A leucine on a helix, just beyond a pair of tyrosines, marks the site where this antibody Fv meets its target, a ribosomal protein eL8/eL30/eS12/Gadd45 domain-containing protein from Opisthokonta. Every structure and effect described here is computed rather than measured.

Target sequence: MAKKKQVLEGISFKLPLAIKTGKYAVGYRQTLRLLRKNEVKYLVVAANFPSVLRKKLEYYSALLGDLPLTIYSGNNNELAKLCEFKHRASVVSILDEGEADLLGIQG

Starting design: VH: QVQLQQPGTELVNPGASLKMSCKTSGYTFTSPNIHWVKQTPGQGLEWIGAIIPANGDTSYSQKFKGKATLTTDTSSSTAYMQLSSLTSEDSAVYYCARLKRGKLDYWGQGTSVTVSS VL: QIVLTQSPSSLAVSVGEKVTLSCKSSQSLLLKDLGMNILAWYQQKSGRSPKLLLHWADIRASGVPDRFTGSGSGTDFTLTISSVKAEDLAVYYCQQYDVEQSTFGGGTKLEIK

Structure prediction before any mutation:
């Protein structure tokens, strides 16, 4: 029971639910605009996202009081497949998690 | 209601160490960072350092490296600062404050430390 | 380390007057890709802990009256009180809050005539 609950609480299960039931945006430049507005609640980046840009997002996360950021294990194609996007996605910002409990992943 | 509770007064001997507490309530302790600030009369505010309760990572002002040590106890939702090798120059009011979404929005009432000579 | 220089060190004004307080940074506080400045302003009344007034240079914290406004970018920042009230008697501090280090200005003491 505990192992099933932990698997069901992982980013691979929760992110698609947040996309379907909540609010999100895709892309690095859109993420910067939303960070300026203080509207981002959670960040997800693909494994192949450029490290220089990822380090910048990690810095902004720390400035905002440790804004949650998860590195998805798949590349930008696999992240797009997970979220059922038409195009590759390197950065997904969540504005409203909807019915997903994304903050529970960090435990 | 968010609160950061600090002891009001500490009287200590020169050369001793002092560990002071910042007990938090009304929020999830592990998310926001905790910052510590020194205030001496006429000198204004000095940033000492910060700690991330979730992983224990710290950063310190250069002036306070070797003087201050920041820790947390997640089970009691309490942050701590230890000051070592106390001198009269350490007599001050010490604040803790939480950083949430880019701002120090809640502050403790301060601990007044007096190092007797 | 980044040094913040506040001016004036003190001033006295009458109720209703406009007040302008300066904070100058030794290094730019502008995050160019965000277009935001990592600067905050605090008010501290005698015997009390500091209270956040503004963050990101010009965004008021919750509950802060509209008479407090922030402006400036890069190295030069201003706190303006458009019409001073007696309750504004305090010391005002600016702070830069870089993740690795933070520093405060020396403060400006505001007195009411």
């Amino acid at each position: 029971m505990a192992k099933k609950k932990q698997v069901l609480e992982g980013i691979s299960f929760k992110l698609p639910l947040a996309i379907k039931t909540g609010k999100y945006a895709v892309g690095y430049r859109q993420t910067l605009r939303l960070l300026r507005k203080n509207e981002v609640k959670y960040l997800v980046v693909a494994a192949n996202f450029p490290s220089v840009l990822r380090k910048k997002l990690e810095y902004y996360s720390a400035l905002l009081g440790d804004l949650p950021l998860t590195i998805y294990s798949g590349n930008n194609n696999e992240l797009a497949k997970l979220c059922e996007f038409k195009h590759r996605a390197s950065v997904v910002s969540i504005l409203d998690e909807g019915e997903a409990d994304l903050l529970g992943i960090q435990g | 209601q968010v609160q950061l509770q600090q002891p009001g007064t500490e009287l200590v001997n020169p050369g001793a160490s002092l560990k002071m507490s910042c007990k938090t309530s009304g929020y999830t302790f592990t998310s926001p960072n905790i910052h510590w600030v020194k205030q001496t009369p006429g000198q204004g505010l000095e940033w000492i350092g910060a700690i991330i309760p979730a992983n224990g990572d710290t950063s310190y002002s250069q002036k306070f490296k070797g003087k201050a040590t920041l820790t947390t106890d997640t089970s009691s939702s309490t942050a701590y600062m230890q000051l070592s090798s106390l001198t009269s120059e350490d007599s001050a009011v010490y604040y803790c404050a939480r950083l949430k979404r880019g701002k120090l929005d809640y502050w403790g009432q301060g601990t007044s430390v007096t190092v007797s000579s | 380390q980044i040094v913040l220089t506040q001016s004036p060190s003190s001033l006295a004004v009458s109720v209703g007057e406009k007040v302008t307080l300066s904070c100058k940074s030794s290094q730019s506080l502008l995050l160019k890709d965000l277009g935001m400045n990592i600067l905050a302003w605090y008010q501290q009344k005698s015997g009390r802990s500091p209270k956040l007034l503004l963050h990101w240079a010009d965004i008021r914290a919750s509950g802060v009256p509209d008479r407090f406004t922030g402006s400036g970018s890069g190295t030069d920042f201003t706190l303006t009180i458009s019409s001073v009230k007696a309750e504004d008697l305090a010391v005002y501090y600016c702070q830069q809050y870089d993740v690795e280090q933070s520093t405060f200005g020396g403060g400006t003491k505001l007195e009411i005539k």

Binder residues carry H: (heavy chain) or L: (light chain), target residues have no prefix, and numbering is sequential along each chain. Each mutant is compared with the parent, the best design so far.

## Mutant 1: CDR-L3

Does L:Asp98Phe make the binder stick better to the target?

Result: No, predicted binding is far worse. L:Asp98 hydrogen-bonds to Tyr59, and with phenylalanine the complex cannot be modelled reliably. The ring cannot replace that bond, and its bulk may also be hard to fit.

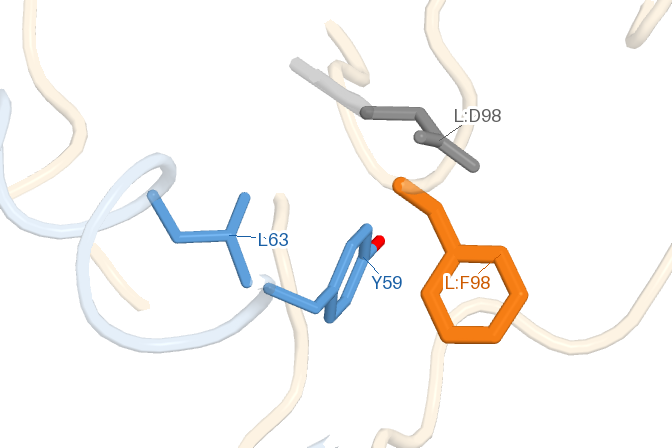
L:Asp98Phe laid onto the parent's pose near Tyr59 and Leu63, with the old side chain gray, the new one orange and target residues blue. Throughout, dashed lines are the polar contacts of just the one model drawn; the text follows the consensus of the predictions, so the two can differ.

## Mutant 2: CDR-L1

Does L:Met36Trp compromise binding?

Result: It doesn't; it strengthens predicted binding, and this mutant becomes the parent. Methionine rests against Arg36, whereas tryptophan also reaches Leu35 and Leu64, so the broad indole probably covers this largely nonpolar patch better. Elsewhere, H:Asn33 gains a backbone hydrogen bond with Gly65 and H:Lys100 meets Asp66, although L:Leu31 leaves Tyr60.

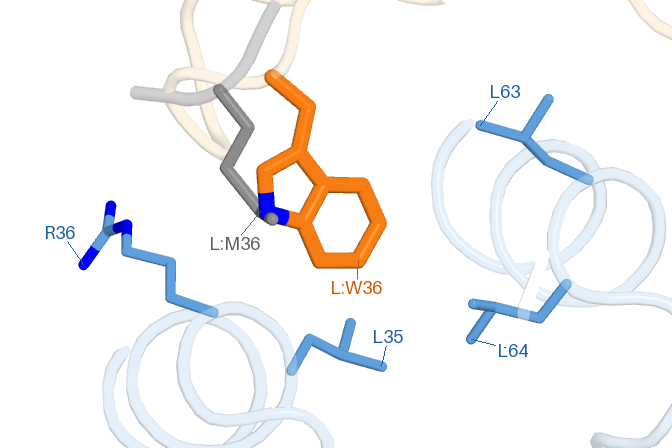
L:Met36Trp beside Leu35, Arg36, Leu63 and Leu64.

## Mutant 3: CDR-H1 and CDR-L1

If H:Pro32Asn and L:Trp36Met were made together, would binding suffer?

Result: Yes, modelled binding suffers greatly. The restored methionine contacts only Arg36, and H:Asn32 loses proline's faint contact with Gly65 and Asp66. The binder shifts, breaking the bond between H:Asn33 and Gly65. Mutant 2 suggests that removing tryptophan explains some of the loss, but the share due to H:Pro32Asn is unknown.

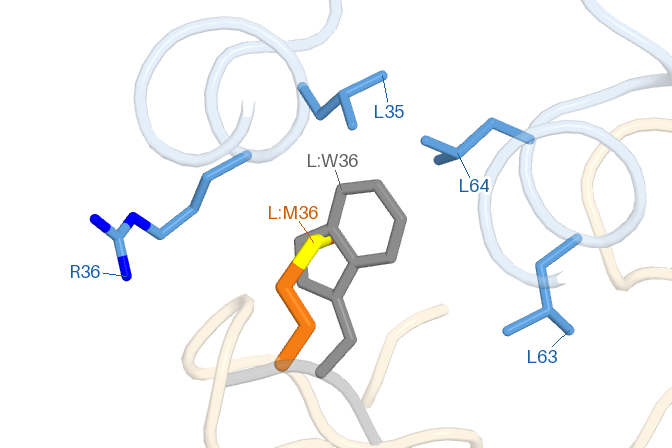
L:Trp36Met beside Leu35, Arg36, Leu63 and Leu64.

## Mutant 4: CDR-H3

Is H:Lys100Tyr likely to hurt the interaction?

Result: Yes, it is predicted to hurt. Lysine lies against Asp66, while tyrosine finds no lasting partner, and the binder's backbone hydrogen bonds to Gly65 and Asp66 are lost. A flexible, positive side chain probably suits this acidic spot better than a neutral ring.

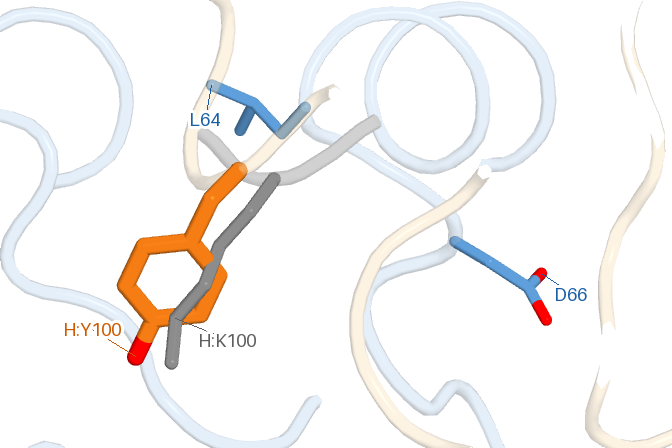
H:Lys100Tyr with Leu64 and Asp66.

## Mutant 5: CDR-L1

Would L:Ile38Phe make the binder better?

Result: Probably not; it looks far worse in the prediction. Isoleucine sits against Leu63, and the mutant has no dependable placement on the target. Both side chains are hydrophobic, which points to size or shape as the problem.

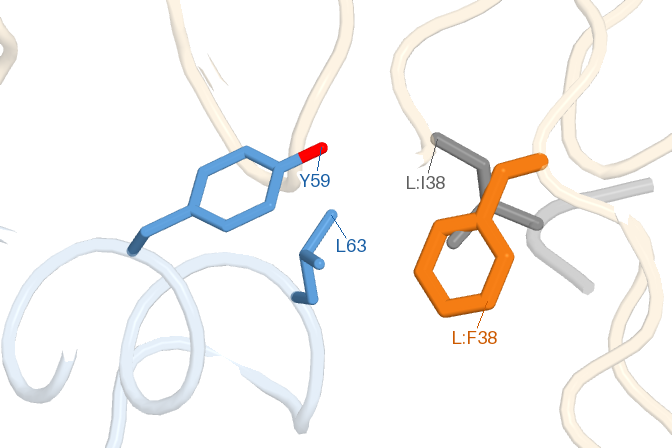
L:Ile38Phe near Tyr59 and Leu63.

## Mutant 6: CDR-H3

Does H:Arg101Leu give the binder a better hold?

Result: No, it makes predicted binding much worse. Arginine hydrogen-bonds to Asn38 and the backbone of Val40, and forms a salt bridge with Asp66. Leucine still touches Asn38 and keeps the backbone bond with Leu64, but its side chain has no charge or hydrogen-bond donors. Losing that polar network is the likely cost.

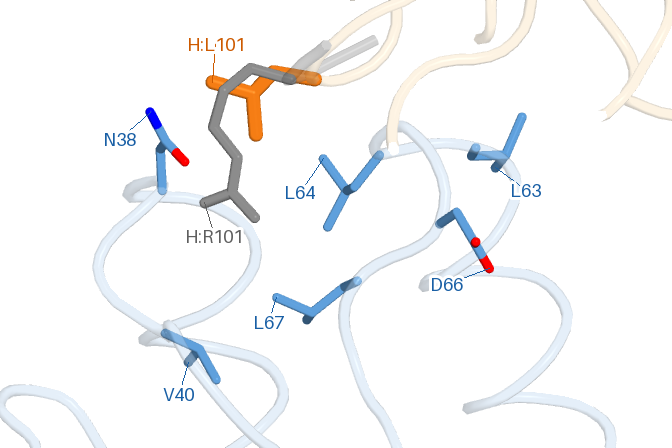
H:Arg101Leu among Asn38, Val40, Leu63, Leu64, Asp66 and Leu67.

## Mutant 7: CDR-L2

Can you tell me if L:Trp56Tyr compromises binding?

Result: Yes, computed binding is compromised. Tryptophan covers Leu63 and Leu64, while tyrosine only grazes Leu64. The smaller ring seems unable to span the pair, and a new contact between L:Trp36 and Leu63 does not make up the difference.

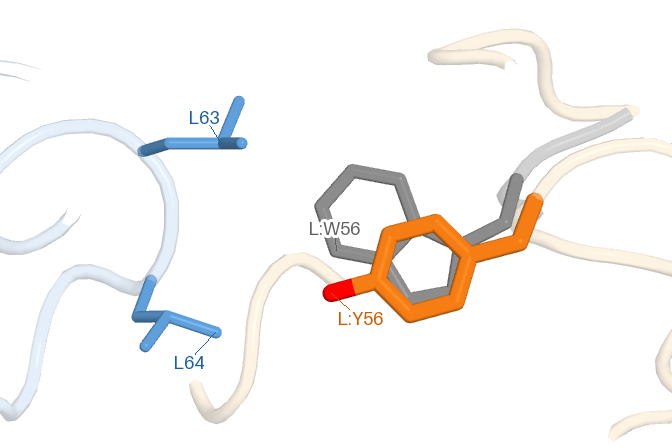
L:Trp56Tyr beside Leu63 and Leu64.

## Mutant 8: CDR-H2

If H:Ala54Ser were made, would binding suffer?

Result: No, it is expected to hold about steady, and the parent is kept. Either residue only brushes Gln106, so the added hydroxyl appears to find nothing useful at this edge of the site.

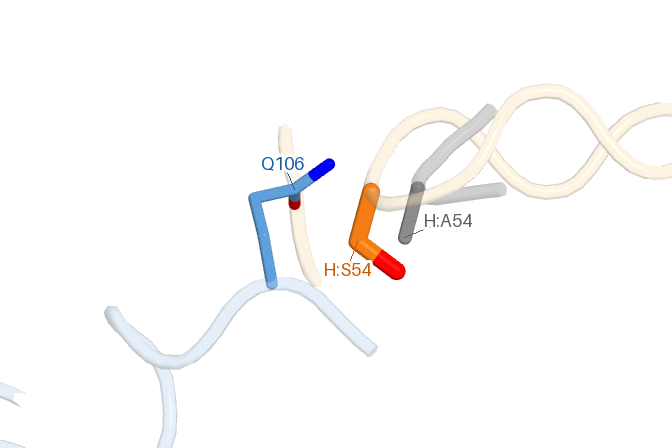
H:Ala54Ser next to Gln106.

## Mutant 9: CDR-H1

Could you let me know whether H:Asn33Arg is likely to hurt the interaction?

Result: Yes, the modelled interaction is weaker. Asparagine nestles against Gly65, their backbones joined by a hydrogen bond. Arginine trades this for a salt bridge with Asp66, while H:Leu99 loses Leu64 and Gly65, and H:Lys100 loses Asp66. The new charge pair apparently cannot repay the loss of a close fit along the target loop.

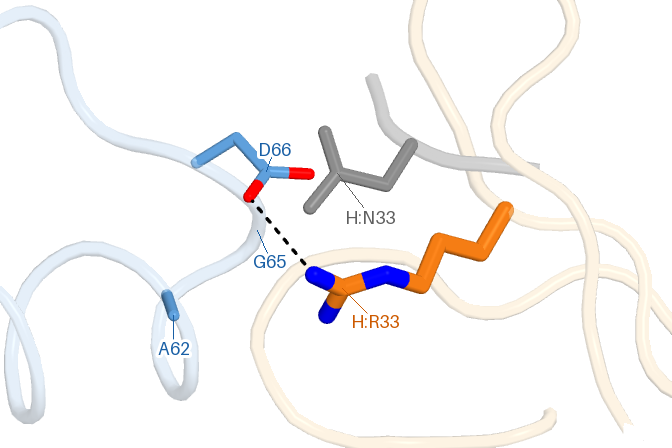
H:Asn33Arg with Ala62, Gly65 and Asp66.

## Mutant 10: CDR-H3

Would H:Leu99Glu together with H:Gly102Lys make the binder better?

Result: Probably not; the prediction is far worse. In the parent, H:Leu99 lies against Leu64 and Gly65, and H:Gly102 shares a backbone hydrogen bond with Leu64. The mutant yields no trustworthy complex. Burying charge or crowding the backbone could be responsible, but the two substitutions cannot be judged separately.

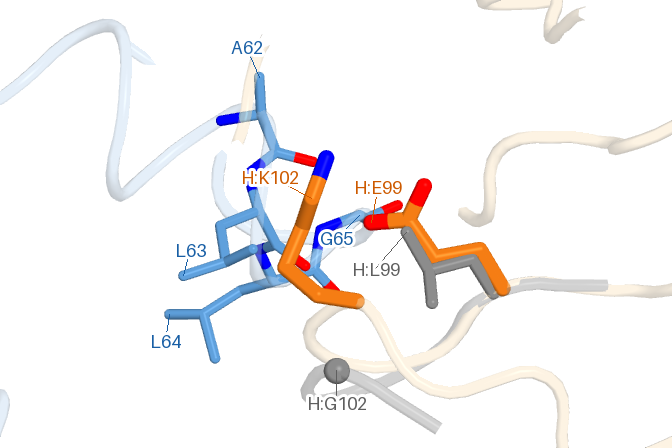
H:Leu99Glu and H:Gly102Lys laid onto the parent's pose, with Ala62, Leu63, Leu64 and Gly65.

## Mutant 11: CDR-H1 and CDR-L3

Do H:Ser31Gly and L:Val99Pro make the binder stick better?

Result: Yes, they improve predicted binding, and both are carried forward. Glycine skims Gly65 and Asp66 as serine does, and proline keeps valine's contacts with Tyr59, Ala62 and Leu63, so the contacts do not explain the gain. Glycine frees a backbone and proline restrains one, which may help the loops settle, but neither can be credited alone.

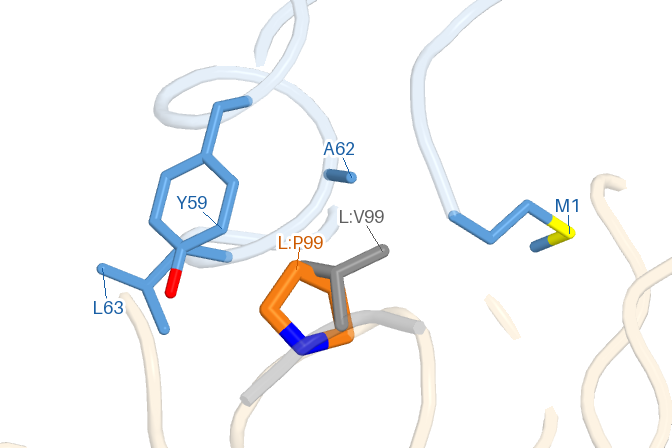
L:Val99Pro with Met1, Tyr59, Ala62 and Leu63.

## Mutant 12: CDR-H1

Does H:Thr30Ile compromise binding?

Result: No, predicted binding is intact and about the same, so the parent stays. Threonine has no consistent target contact, and isoleucine only just reaches Leu103, probably burying too little surface to matter.

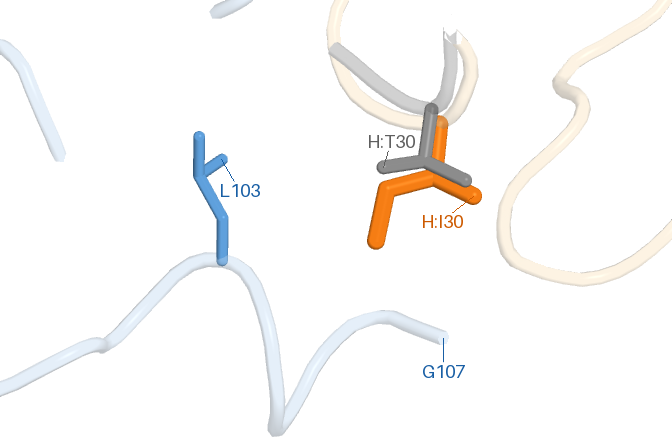
H:Thr30Ile with Leu103 and Gly107.

## Mutant 13: CDR-H2

If H:Asp57Glu were made, would binding suffer?

Result: No, computed binding stays roughly level, and the substitution is not kept. Neither acid makes sustained contact with the target, which fits the lack of effect from lengthening the side chain.

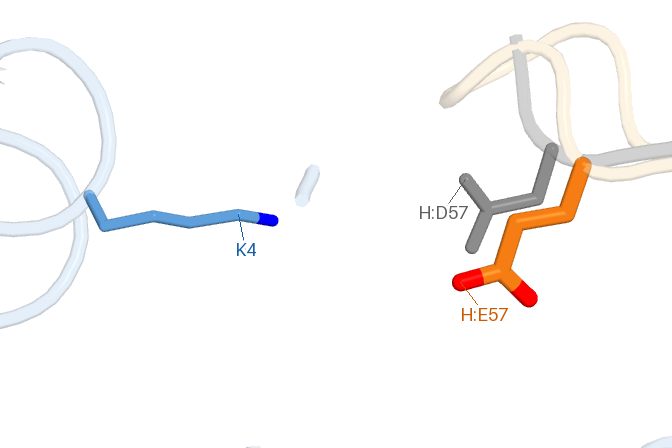
H:Asp57Glu shown with Lys4.

## Mutant 14: CDR-L3

Is L:Tyr97Leu likely to hurt the interaction?

Result: No, it is predicted to help, and this mutant becomes the parent. Tyrosine presses against Leu63, whereas leucine hardly meets it. Meanwhile L:Leu31 regains Tyr60 and L:Leu34 reaches Leu35, although L:Trp56 loses Leu64. Removing the ring may give CDR-L1 room to seat more closely.

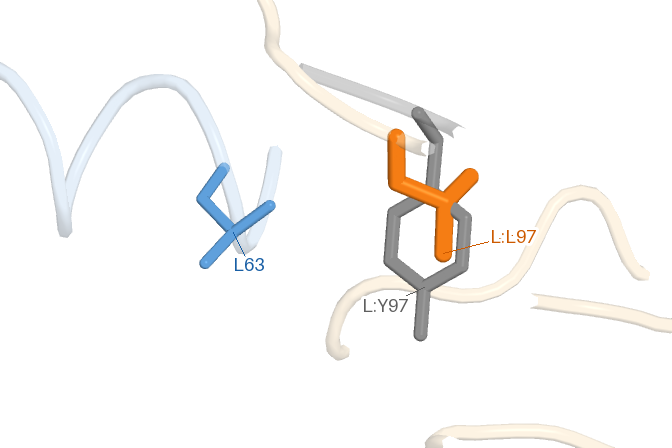
L:Tyr97Leu beside Leu63.

## Mutant 15: CDR-L3

Would L:Leu97Phe make the binder better?

Result: Probably not; modelled binding is worse. Phenylalanine restores firm contact with Leu63, but L:Leu31 loses Tyr60 and L:Trp36 loses Leu63. Since both aromatic residues trail leucine here, ring bulk is a likelier obstacle than tyrosine's hydroxyl. More contact at one position can cost contact at others.

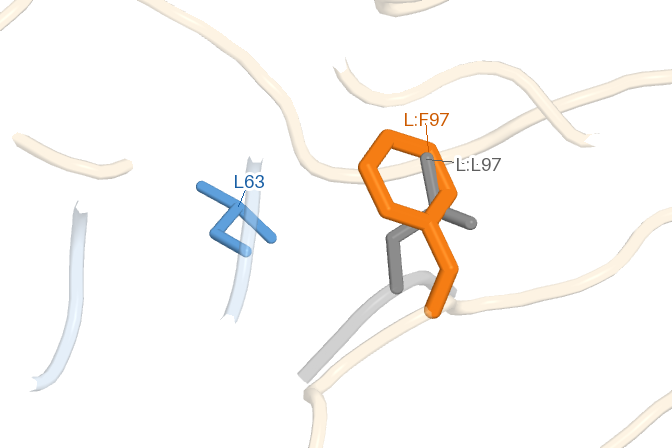
L:Leu97Phe beside Leu63.

## Mutant 16: CDR-H3

Does H:Gly102Tyr help the binder stick to the target?

Result: No, predicted binding falls sharply. Glycine bonds backbone to backbone with Leu64, and with tyrosine no convincing bound arrangement emerges. Such a close approach probably leaves little room for a large side chain, a reading that also fits the lysine in mutant 10.

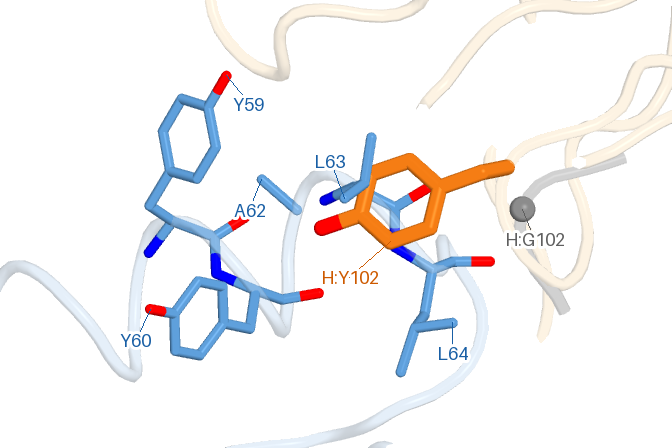
H:Gly102Tyr laid onto the parent's pose, with Tyr59, Tyr60, Ala62, Leu63 and Leu64.

## Mutant 17: CDR-H3

Can you tell me if H:Leu99Phe compromises binding?

Result: Yes, computed binding is severely compromised. Leucine fits against Leu64 and Gly65, while phenylalanine only grazes Ala62 and Leu63. H:Asn33 also loses Gly65, and H:Arg101 no longer rests against Asn38. The rigid ring appears to unsettle the heavy chain's fit, even though the position stays hydrophobic.

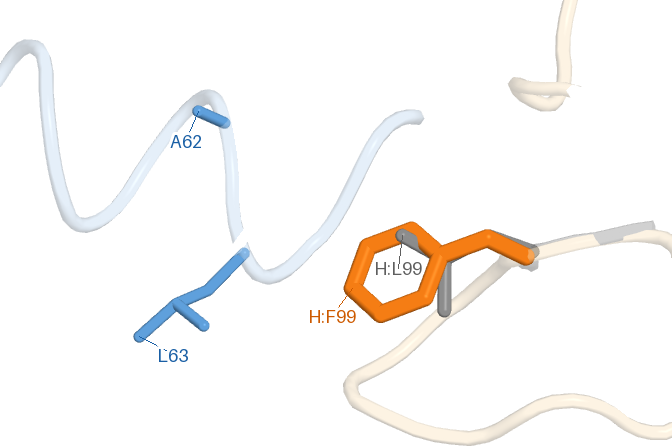
H:Leu99Phe near Ala62 and Leu63, with the parent laid onto the mutant's pose.

## Mutant 18: CDR-L1

If L:Leu34Pro and L:Ile38Arg were made together, would binding suffer?

Result: Yes, it is predicted to suffer badly. Proline keeps Arg36 and Tyr60 and adds a backbone hydrogen bond to Arg36, but gives up Leu35. Arginine keeps Leu63 and adds a hydrogen bond to Tyr59. Nearby, L:Asp33 loses its salt bridge with Lys56 and its backbone bond to Arg36, and now bonds to Tyr60 through its backbone instead of its side chain. A reshaped loop or a charge beside Leu63 could explain the loss, but neither substitution is tested alone.

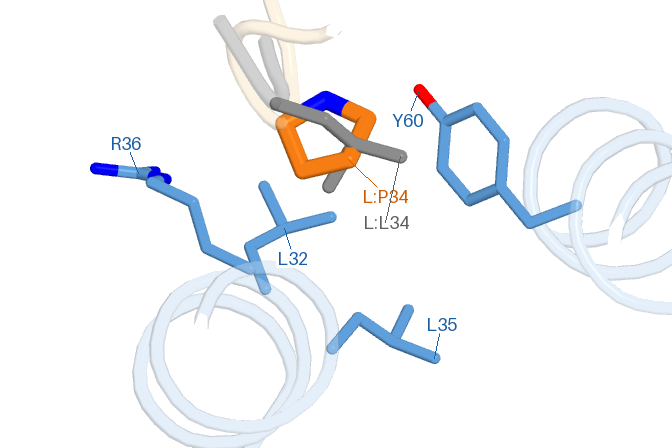
L:Leu34Pro with Leu32, Leu35, Arg36 and Tyr60.

## Which design comes out best?

Mutant 14 is the best overall, with far better predicted binding than the start and a confidently modelled interface. It carries H:Ser31Gly, L:Met36Trp, L:Tyr97Leu and L:Val99Pro.

Final design: VH: QVQLQQPGTELVNPGASLKMSCKTSGYTFTGPNIHWVKQTPGQGLEWIGAIIPANGDTSYSQKFKGKATLTTDTSSSTAYMQLSSLTSEDSAVYYCARLKRGKLDYWGQGTSVTVSS VL: QIVLTQSPSSLAVSVGEKVTLSCKSSQSLLLKDLGWNILAWYQQKSGRSPKLLLHWADIRASGVPDRFTGSGSGTDFTLTISSVKAEDLAVYYCQQLDPEQSTFGGGTKLEIK

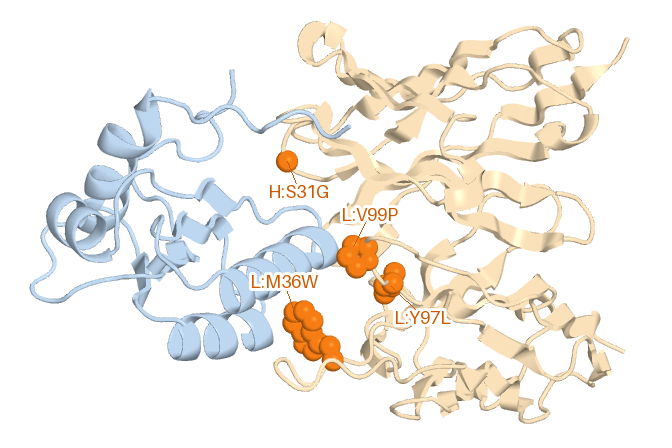
The final complex, with the target pale blue, the binder pale orange and side chains that differ from the start as orange spheres.

## What does this target want from a binder?

On the helical patch around Leu35, Leu63 and Leu64, the predictions favor hydrophobic side chains sized to their positions: broad rings at L:Trp36 and L:Trp56, and smaller aliphatic groups at L:Ile38, L:Leu97 and H:Leu99. L:Pro99 also covers this patch, though its benefit is seen only alongside H:Gly31.

Around the patch they favor polar partners: L:Asp98 to hydrogen-bond with Tyr59, H:Arg101 beside Asn38 and Asp66, and H:Lys100 against Asp66. L:Asp33 pairs with Lys56 and Tyr60, though it is never substituted. The backbone bonds to Leu64 and Gly65 appear best served by compact residues, H:Gly102 and H:Asn33.

The predictions argue against aromatic rings at L:38, L:97, L:98, H:99, H:100 and H:102, and against gaining one contact at the expense of its neighbors' fit. The substitutions tried at the outlying H:30, H:54 and H:57 make little predicted difference.